# Designing a minibinder against a Tetranychus urticae cystatin domain protein

The target is a cystatin domain-containing protein from the spider mite Tetranychus urticae, and the binder is a helical miniprotein of 88 residues.

Target sequence, possibly a single domain of the protein: MKFFILTICLFGTVFAENHPMPEWKPLPVDDPTVIKLADLAVVDINAKENSSYYNKLVQIRAAKSRLMSGIEYELRLDIQKTDCPKSKPYTDACQINVTTLPPICTVHLHEDPGSKEIKITAFQCDSAQDHE

Starting binder sequence: QSEADRNFNLLKRLLRKQKRLLKKAEKEGTEEADEEFKAAAFEYYKEQHKVYHKLEEKQQREVDREIRRITRKAIKVIEKNKKERAAQ

Predicted structure:
């Protein structure tokens, strides 16, 4: 709809002038908040992925944050499939399946400024990052 | 010798062990050889988890490249070995 696009442009112009884009700041990967967020990401991918096997966190490669109506986080994670089928409950005894190729996953999370609740806003695991 | 270099050398040694055991698994095709390779791969990931962030960026890229290469080959070798054993 052409009318729809014009309305968005007018609103976006005013909004953009009042909200400069903040820069990302790196966080230590051993930061307790980063570790908690990585654990949330693993729970989310296990709940959403159409796969017969659970995934497990292998490591946190990088973390960064920025202020953007609360706190936005980006994590880069190694998440690897286990040999534990989803037909059974997950336990901490599950081991990674070393004969699977671990994707590099990029996860975006947002902490609400008022409630402090964390939501995952983007989650992408793909092989395109394997060619960097 | 730096701490980064010591940790890198440790990971490289574990990668070489994986390469040797994967060749053995490919040659022999036995469940025991497959499991020996998997144990070495698991040992690598345990050590990588401890020391990866202590490596230099160039060293990180190198071990990442190597483990991906080994794993791609392992997927093919172990799947082939499993199919051949199941067909017996």
């Amino acid at each position: 709809m052409k009318f729809f696009i014009l309305t968005i442009c007018l609103f976006g112009t005013v909004f953009a002038e009042n909200h400069p884009m903040p820069e990302w700041k790196p966080l230590p990967v051993d930061d307790p908040t980063v570790i908690k967020l990585a654990d949330l990401a693993v729970v989310d991918i296990n709940a959403k992925e159409n796969s017969s096997y659970y995934n497990k966190l292998v490591q946190i490669r990088a973390a960064k944050s920025r202020l953007m109506s609360g706190i936005e986080y980006e994590l880069r994670l190694d998440i690897q499939k286990t040999d534990c089928p989803k037909s059974k409950p997950y336990t901490d005894a599950c081991q990674i399946n070393v004969t699977t190729l671990p994707p590099i996953c990029t996860v975006h999370l947002h902490e609400d400024p008022g409630s402090k609740e964390i939501k995952i806003t983007a989650f992408q695991c793909d092989s395109a990052q394997d060619h960097e | 010798q730096s701490e980064a270099d010591r940790n890198f050398n440790l990971l490289k040694r574990l990668l070489r062990k994986q390469k040797r055991l994967l060749k053995k698994a490919e040659k022999e095709g036995t469940e025991e050889a497959d499991e020996e390779f998997k144990a070495a791969a698991f040992e690598y990931y345990k050590e990588q988890h401890k020391v990866y962030h202590k490596l230099e960026e160039k060293q990180q890229r190198e071990v990442d490249r190597e483990i991906r290469r080994i794993t791609r080959k392992a997927i093919k070798v172990i799947e082939k070995n499993k199919k051949e054993r199941a067909a017996q």

The site on the target combines strand residues (Leu57, Val58, Gln59, Arg61, Asp78 and Gln80) with loop residues (Val29, Gln95, Ile96, Val98 to Pro102, His131 and Glu132). The binder faces it with helices 2 and 3.

Every structure here, and every gain, loss or lack of change, is computed rather than measured. Each variant carries one binder mutation and is compared with the template, meaning the best design so far.

1. What does T71V do in helix 3? It is predicted to be deleterious. The binder's Thr71 rests against the target's Leu101, whereas the valine variant has no reliably modelled binding arrangement. The two side chains are nearly the same shape, so the hydroxyl may matter, although no hydrogen bond to the target is seen for it.

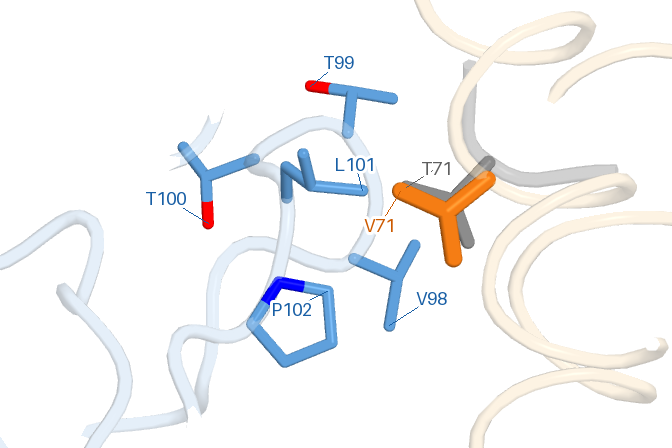
The T71V mutation near target residues Val98 to Pro102, with the old side chain in gray, the new one in orange and the target's residues in blue. Dashes in these pictures mark polar contacts in a single prediction; the description keeps to bonds found in a majority of the models.

2. How does R68F fare, also in helix 3? The prediction is deleterious. The binder's Arg68 lies against the target's Leu101 but close to the like charge of Arg61. Phenylalanine would remove that repulsion, yet the complex can no longer be modelled with confidence. A rigid ring may fit this spot less well than a flexible, polar chain.

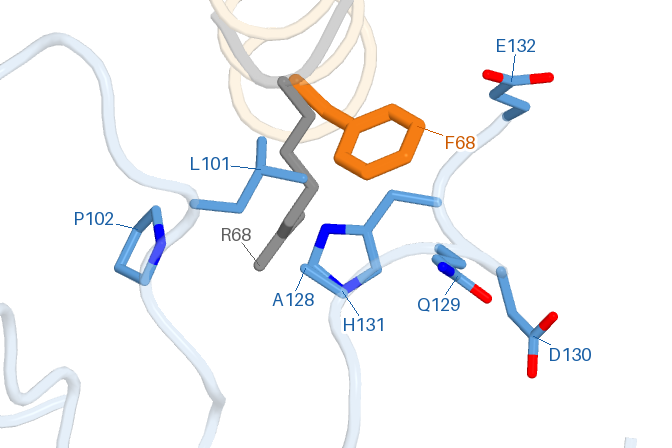
The R68F mutation with target residues Leu101, Pro102 and Ala128 to Glu132.

3. What follows from F42R in helix 2? This mutation is predicted to be beneficial, and it enters the template. The binder's Phe42 lay across the target's Gln95, Ile96 and Val98. Arginine concentrates on Gln95, both touching it and hydrogen bonding to it, which suggests that a polar partner for this amide is worth more than broader nonpolar contact.

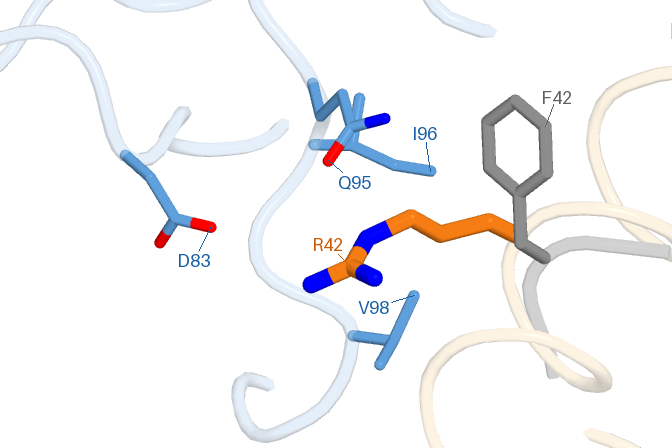
The F42R mutation with target residues Asp83, Gln95, Ile96 and Val98.

4. What if that position then takes R42P? A strongly deleterious effect is predicted. Arginine's hold on the target's Gln95 gives way to a complex with no dependable placement of the binder. Proline cannot supply the same hydrogen bond, and it probably distorts helix 2 as well.

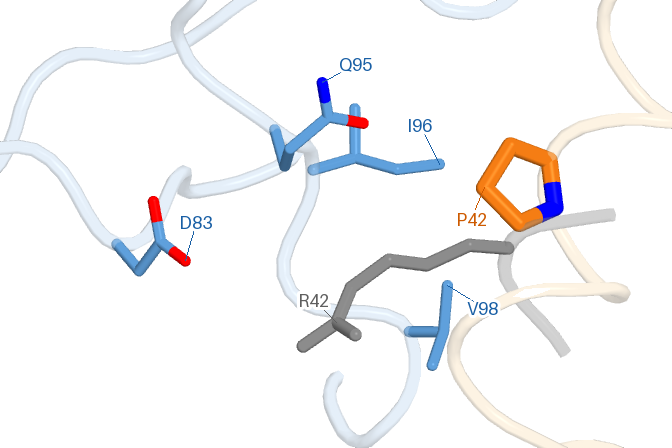
The R42P mutation with target residues Asp83, Gln95, Ile96 and Val98.

5. How does helix 2 respond to Y45N? The variant is predicted to be deleterious. The binder's Tyr45 spans the target's Val58, Ile96 and Val98, while asparagine reaches only Ile96. The binder's Ile75 gains contact with the target's Leu101, but this apparently cannot make up for uncovering a hydrophobic patch.

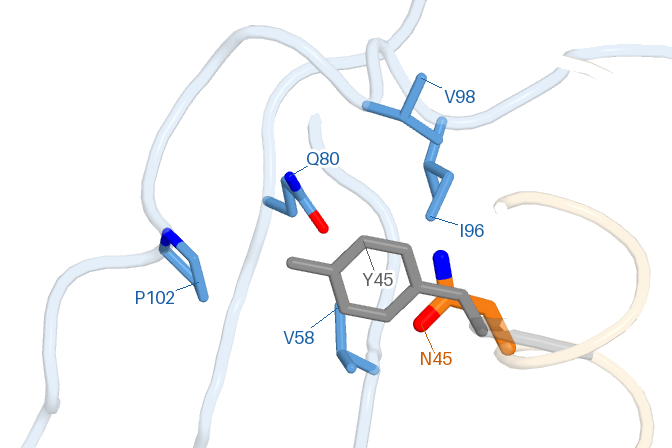
The Y45N mutation with target residues Val58, Gln80, Ile96, Val98 and Pro102.

6. What is the effect of K38H in helix 2? It is predicted to be strongly deleterious. Lysine and histidine both lie against the target's Val98, so the contacts do not explain the drop. Lysine's reach or its more dependable positive charge may be involved.

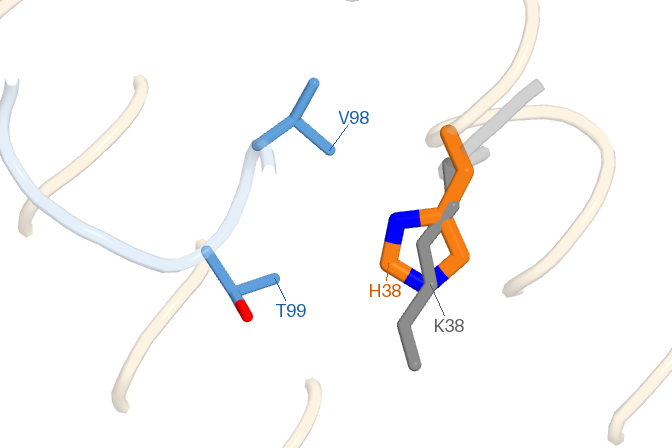
The K38H mutation with target residues Val98 and Thr99.

7. Where does Y45T lead? This mutation is predicted to be deleterious. Threonine keeps tyrosine's contacts with the target's Val58 and Ile96 but loses Val98, even as the binder's Gln48 gains a hydrogen bond to the target's Gln59. A short side chain seems unable to cover the whole patch.

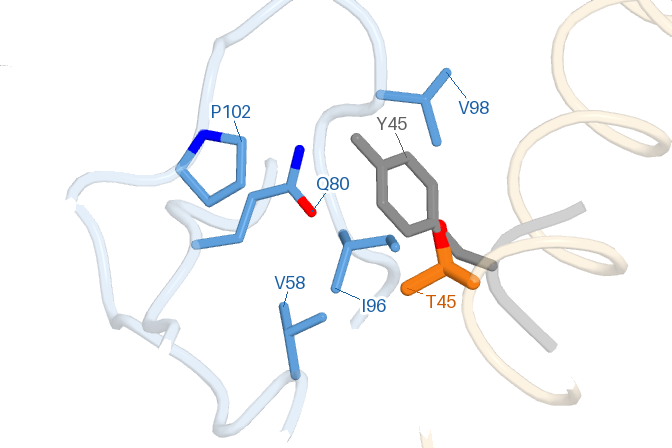
The Y45T mutation with target residues Val58, Gln80, Ile96, Val98 and Pro102.

8. What does H49R bring to helix 2? The predicted effect is beneficial, and the template now carries Arg49 alongside Arg42. The binder's His49 hydrogen bonded to the backbone of the target's Val58. Arginine bonds to the backbone of Leu57 instead and also leans on that residue, while the binder's Gln48 settles against the target's Gln59. The longer chain plausibly seats helix 2 more closely along this strand.

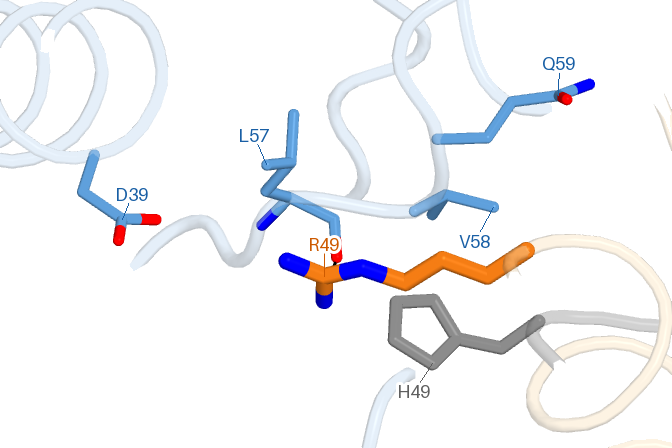
The H49R mutation with target residues Asp39, Leu57, Val58 and Gln59.

9. What comes of the charge reversal K82E in helix 3? It is predicted to be neutral and is not carried forward. Neither side chain makes lasting contact with the target, which probably explains the indifference. The binder's Gln48 loses its contact with the target's Gln59 at no evident cost.

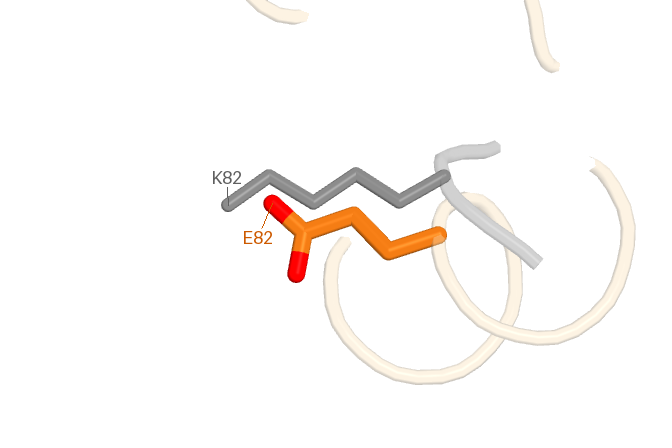
The K82E mutation, with no target residue close enough to be drawn.

10. How does K38R compare with the template? The prediction is neutral, so Lys38 stays. Arginine sits against the target's Val98 just as lysine does. Taken with the histidine variant, this suggests that the position needs a long, flexible, positively charged side chain and that either will serve.

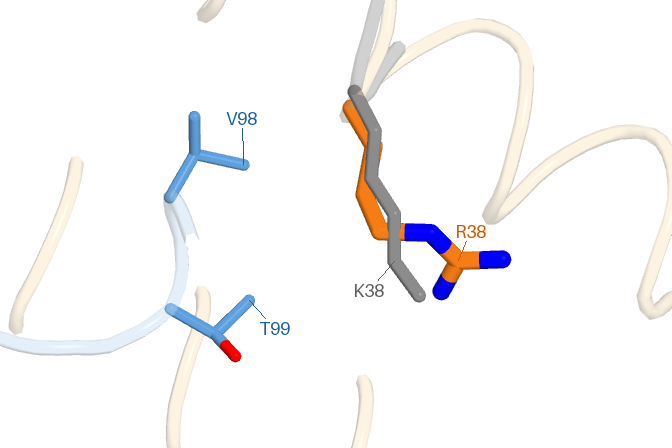
The K38R mutation with target residues Val98 and Thr99.

11. What happens with Y52K in helix 2? A deleterious result is predicted. The binder's Tyr52 rests on the target's Gln59 and hydrogen bonds to Arg61. Lysine keeps the Gln59 contact and adds a hydrogen bond there, and the binder's Gln48 switches from touching Gln59 to hydrogen bonding with it. However, lysine puts a positive charge beside the target's Arg61, and that repulsion, along with the loss of the ring, likely outweighs the new bonds.

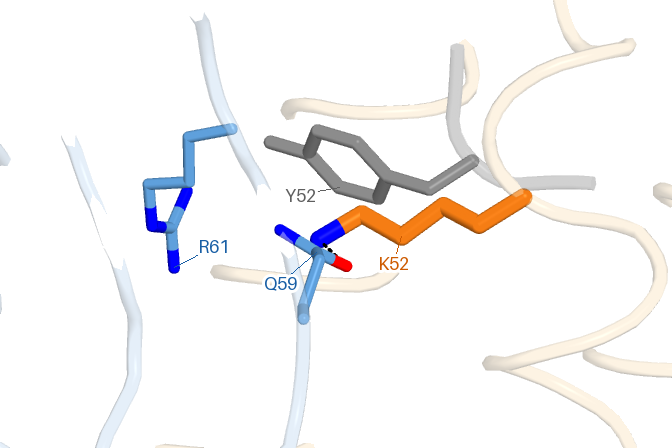
The Y52K mutation with target residues Gln59 and Arg61.

12. What does Y45K do? It is predicted to be deleterious. Lysine retains only the target's Val58 from tyrosine's patch, and the binder's Arg68 loses contact with the target's Leu101. Asparagine, threonine and lysine all give up Val98, so the breadth of the aromatic ring appears to matter more than length alone.

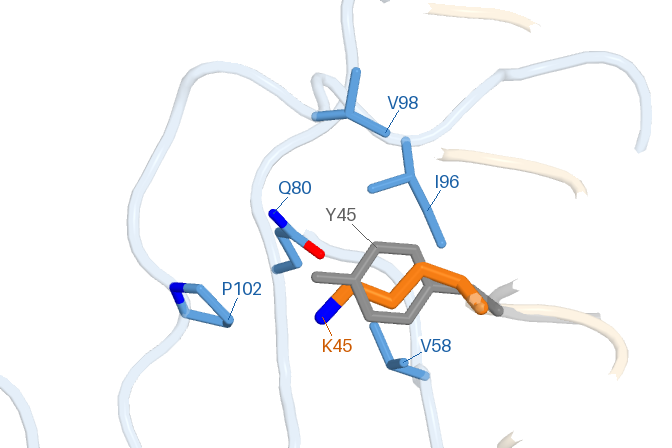
The Y45K mutation with target residues Val58, Gln80, Ile96, Val98 and Pro102.

13. How does D64Q play out in helix 3? This mutation is predicted to be neutral, and the template keeps Asp64. Aspartate forms a salt bridge with the target's Arg61, while glutamine hydrogen bonds to that arginine and lies against it. An uncharged polar partner therefore seems to do about as well as an acidic one.

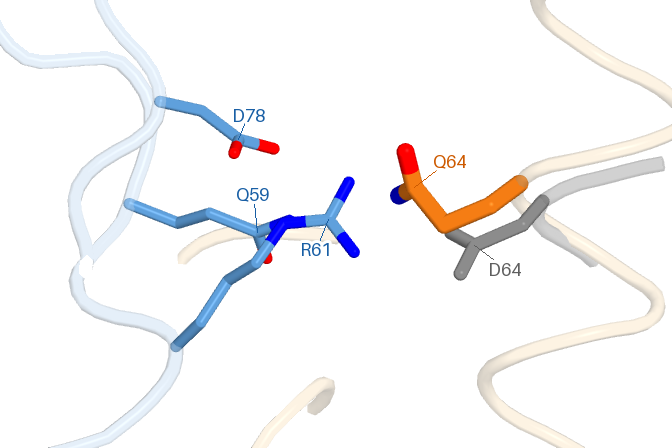
The D64Q mutation with target residues Gln59, Arg61 and Asp78.

14. What is the result of R42Y? The variant is predicted to be deleterious. Tyrosine covers the target's Gln95, Ile96 and Val98, as the original phenylalanine did, but lacks arginine's hydrogen bond to Gln95. This supports the inference that the bond counts for more than the area covered.

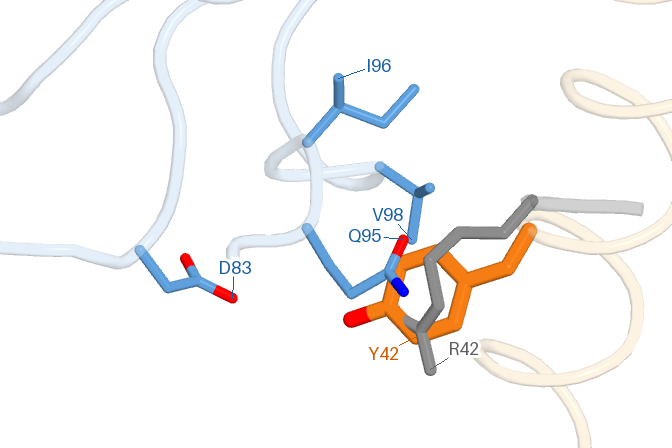
The R42Y mutation with target residues Asp83, Gln95, Ile96 and Val98.

15. How does T71I fare? Its predicted effect is deleterious. Isoleucine keeps threonine's contact with the target's Leu101 and adds Thr100, and the binder's Arg72 gains a salt bridge to the target's Asp130. These gains leave the outcome unexplained, though both valine and isoleucine remove a hydroxyl, hinting that polarity is useful here.

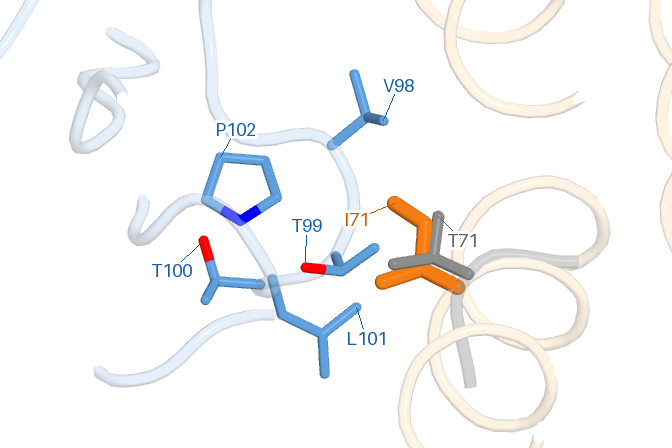
The T71I mutation with target residues Val98 to Pro102.

16. What follows from Y52F? It is predicted to be beneficial and joins the template. Phenylalanine gives up tyrosine's hydrogen bond to the target's Arg61 and lies against both Gln59 and Arg61. Considered with the lysine variant, this suggests that the spot favors an uncharged ring, which can sit against an arginine, and has no need of the hydroxyl.

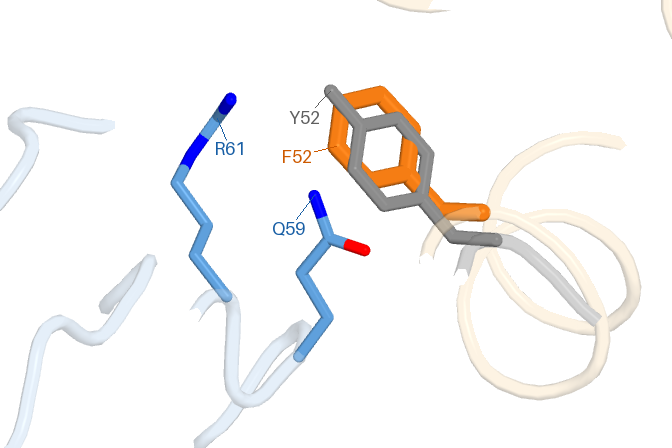
The Y52F mutation with target residues Gln59 and Arg61.

17. What does R42A do? The prediction is strongly deleterious. Arginine's contact and hydrogen bond with the target's Gln95 disappear, and alanine only grazes Val98. Since alanine suits helices well, the loss probably reflects the missing side chain. Tyrosine, which still reaches Gln95, costs less.

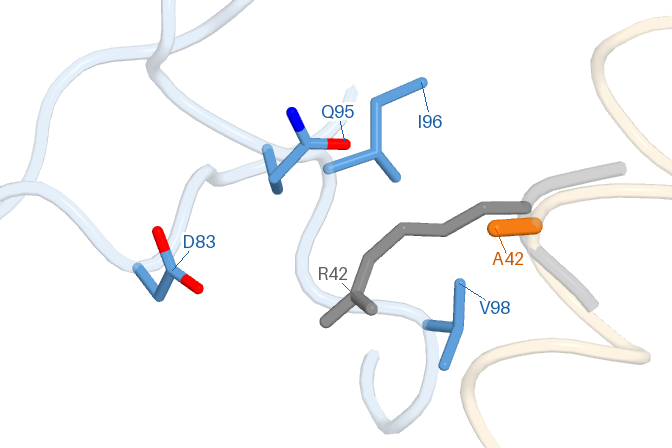
The R42A mutation with target residues Asp83, Gln95, Ile96 and Val98.

The best design overall carries F42R, H49R and Y52F, all in helix 2. It is predicted to be far better than the starting binder, and its interface is modelled with confidence.

Final binder sequence: QSEADRNFNLLKRLLRKQKRLLKKAEKEGTEEADEEFKAAAREYYKEQRKVFHKLEEKQQREVDREIRRITRKAIKVIEKNKKERAAQ

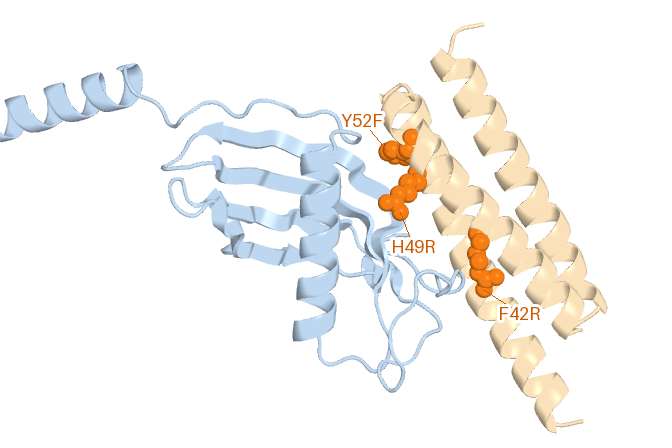
The whole final complex, with the target in pale blue, the binder in pale orange and the side chains that differ from the start as orange spheres.

For this target, the predictions favor a hydrophobic center bordered by long polar side chains. On the binder's helix 2, the broad ring of Tyr45 covers the target's Val58, Ile96 and Val98, with Ala41 and a lysine or arginine at position 38 also meeting Val98. Arg42 hydrogen bonds to the target's Gln95, and Arg49 to the backbone of Leu57. Phe52 supplies an uncharged ring against the target's Gln59 and Arg61.

On helix 3, the predictions favor a polar partner for the target's Arg61 at position 64, either aspartate or glutamine, and keeping Arg68 and Thr71 against the target's Leu101. The binder's Gln48, His53, Arg72 and Ile75 meet the target's Gln59, Val29, Glu132 and Thr99, respectively, but their preferences are untested.

The predictions disfavor histidine at binder position 38, aromatic residues and especially alanine or proline at 42, and asparagine, threonine or lysine at 45. They also weigh against lysine at 52, phenylalanine at 68, and valine or isoleucine at 71.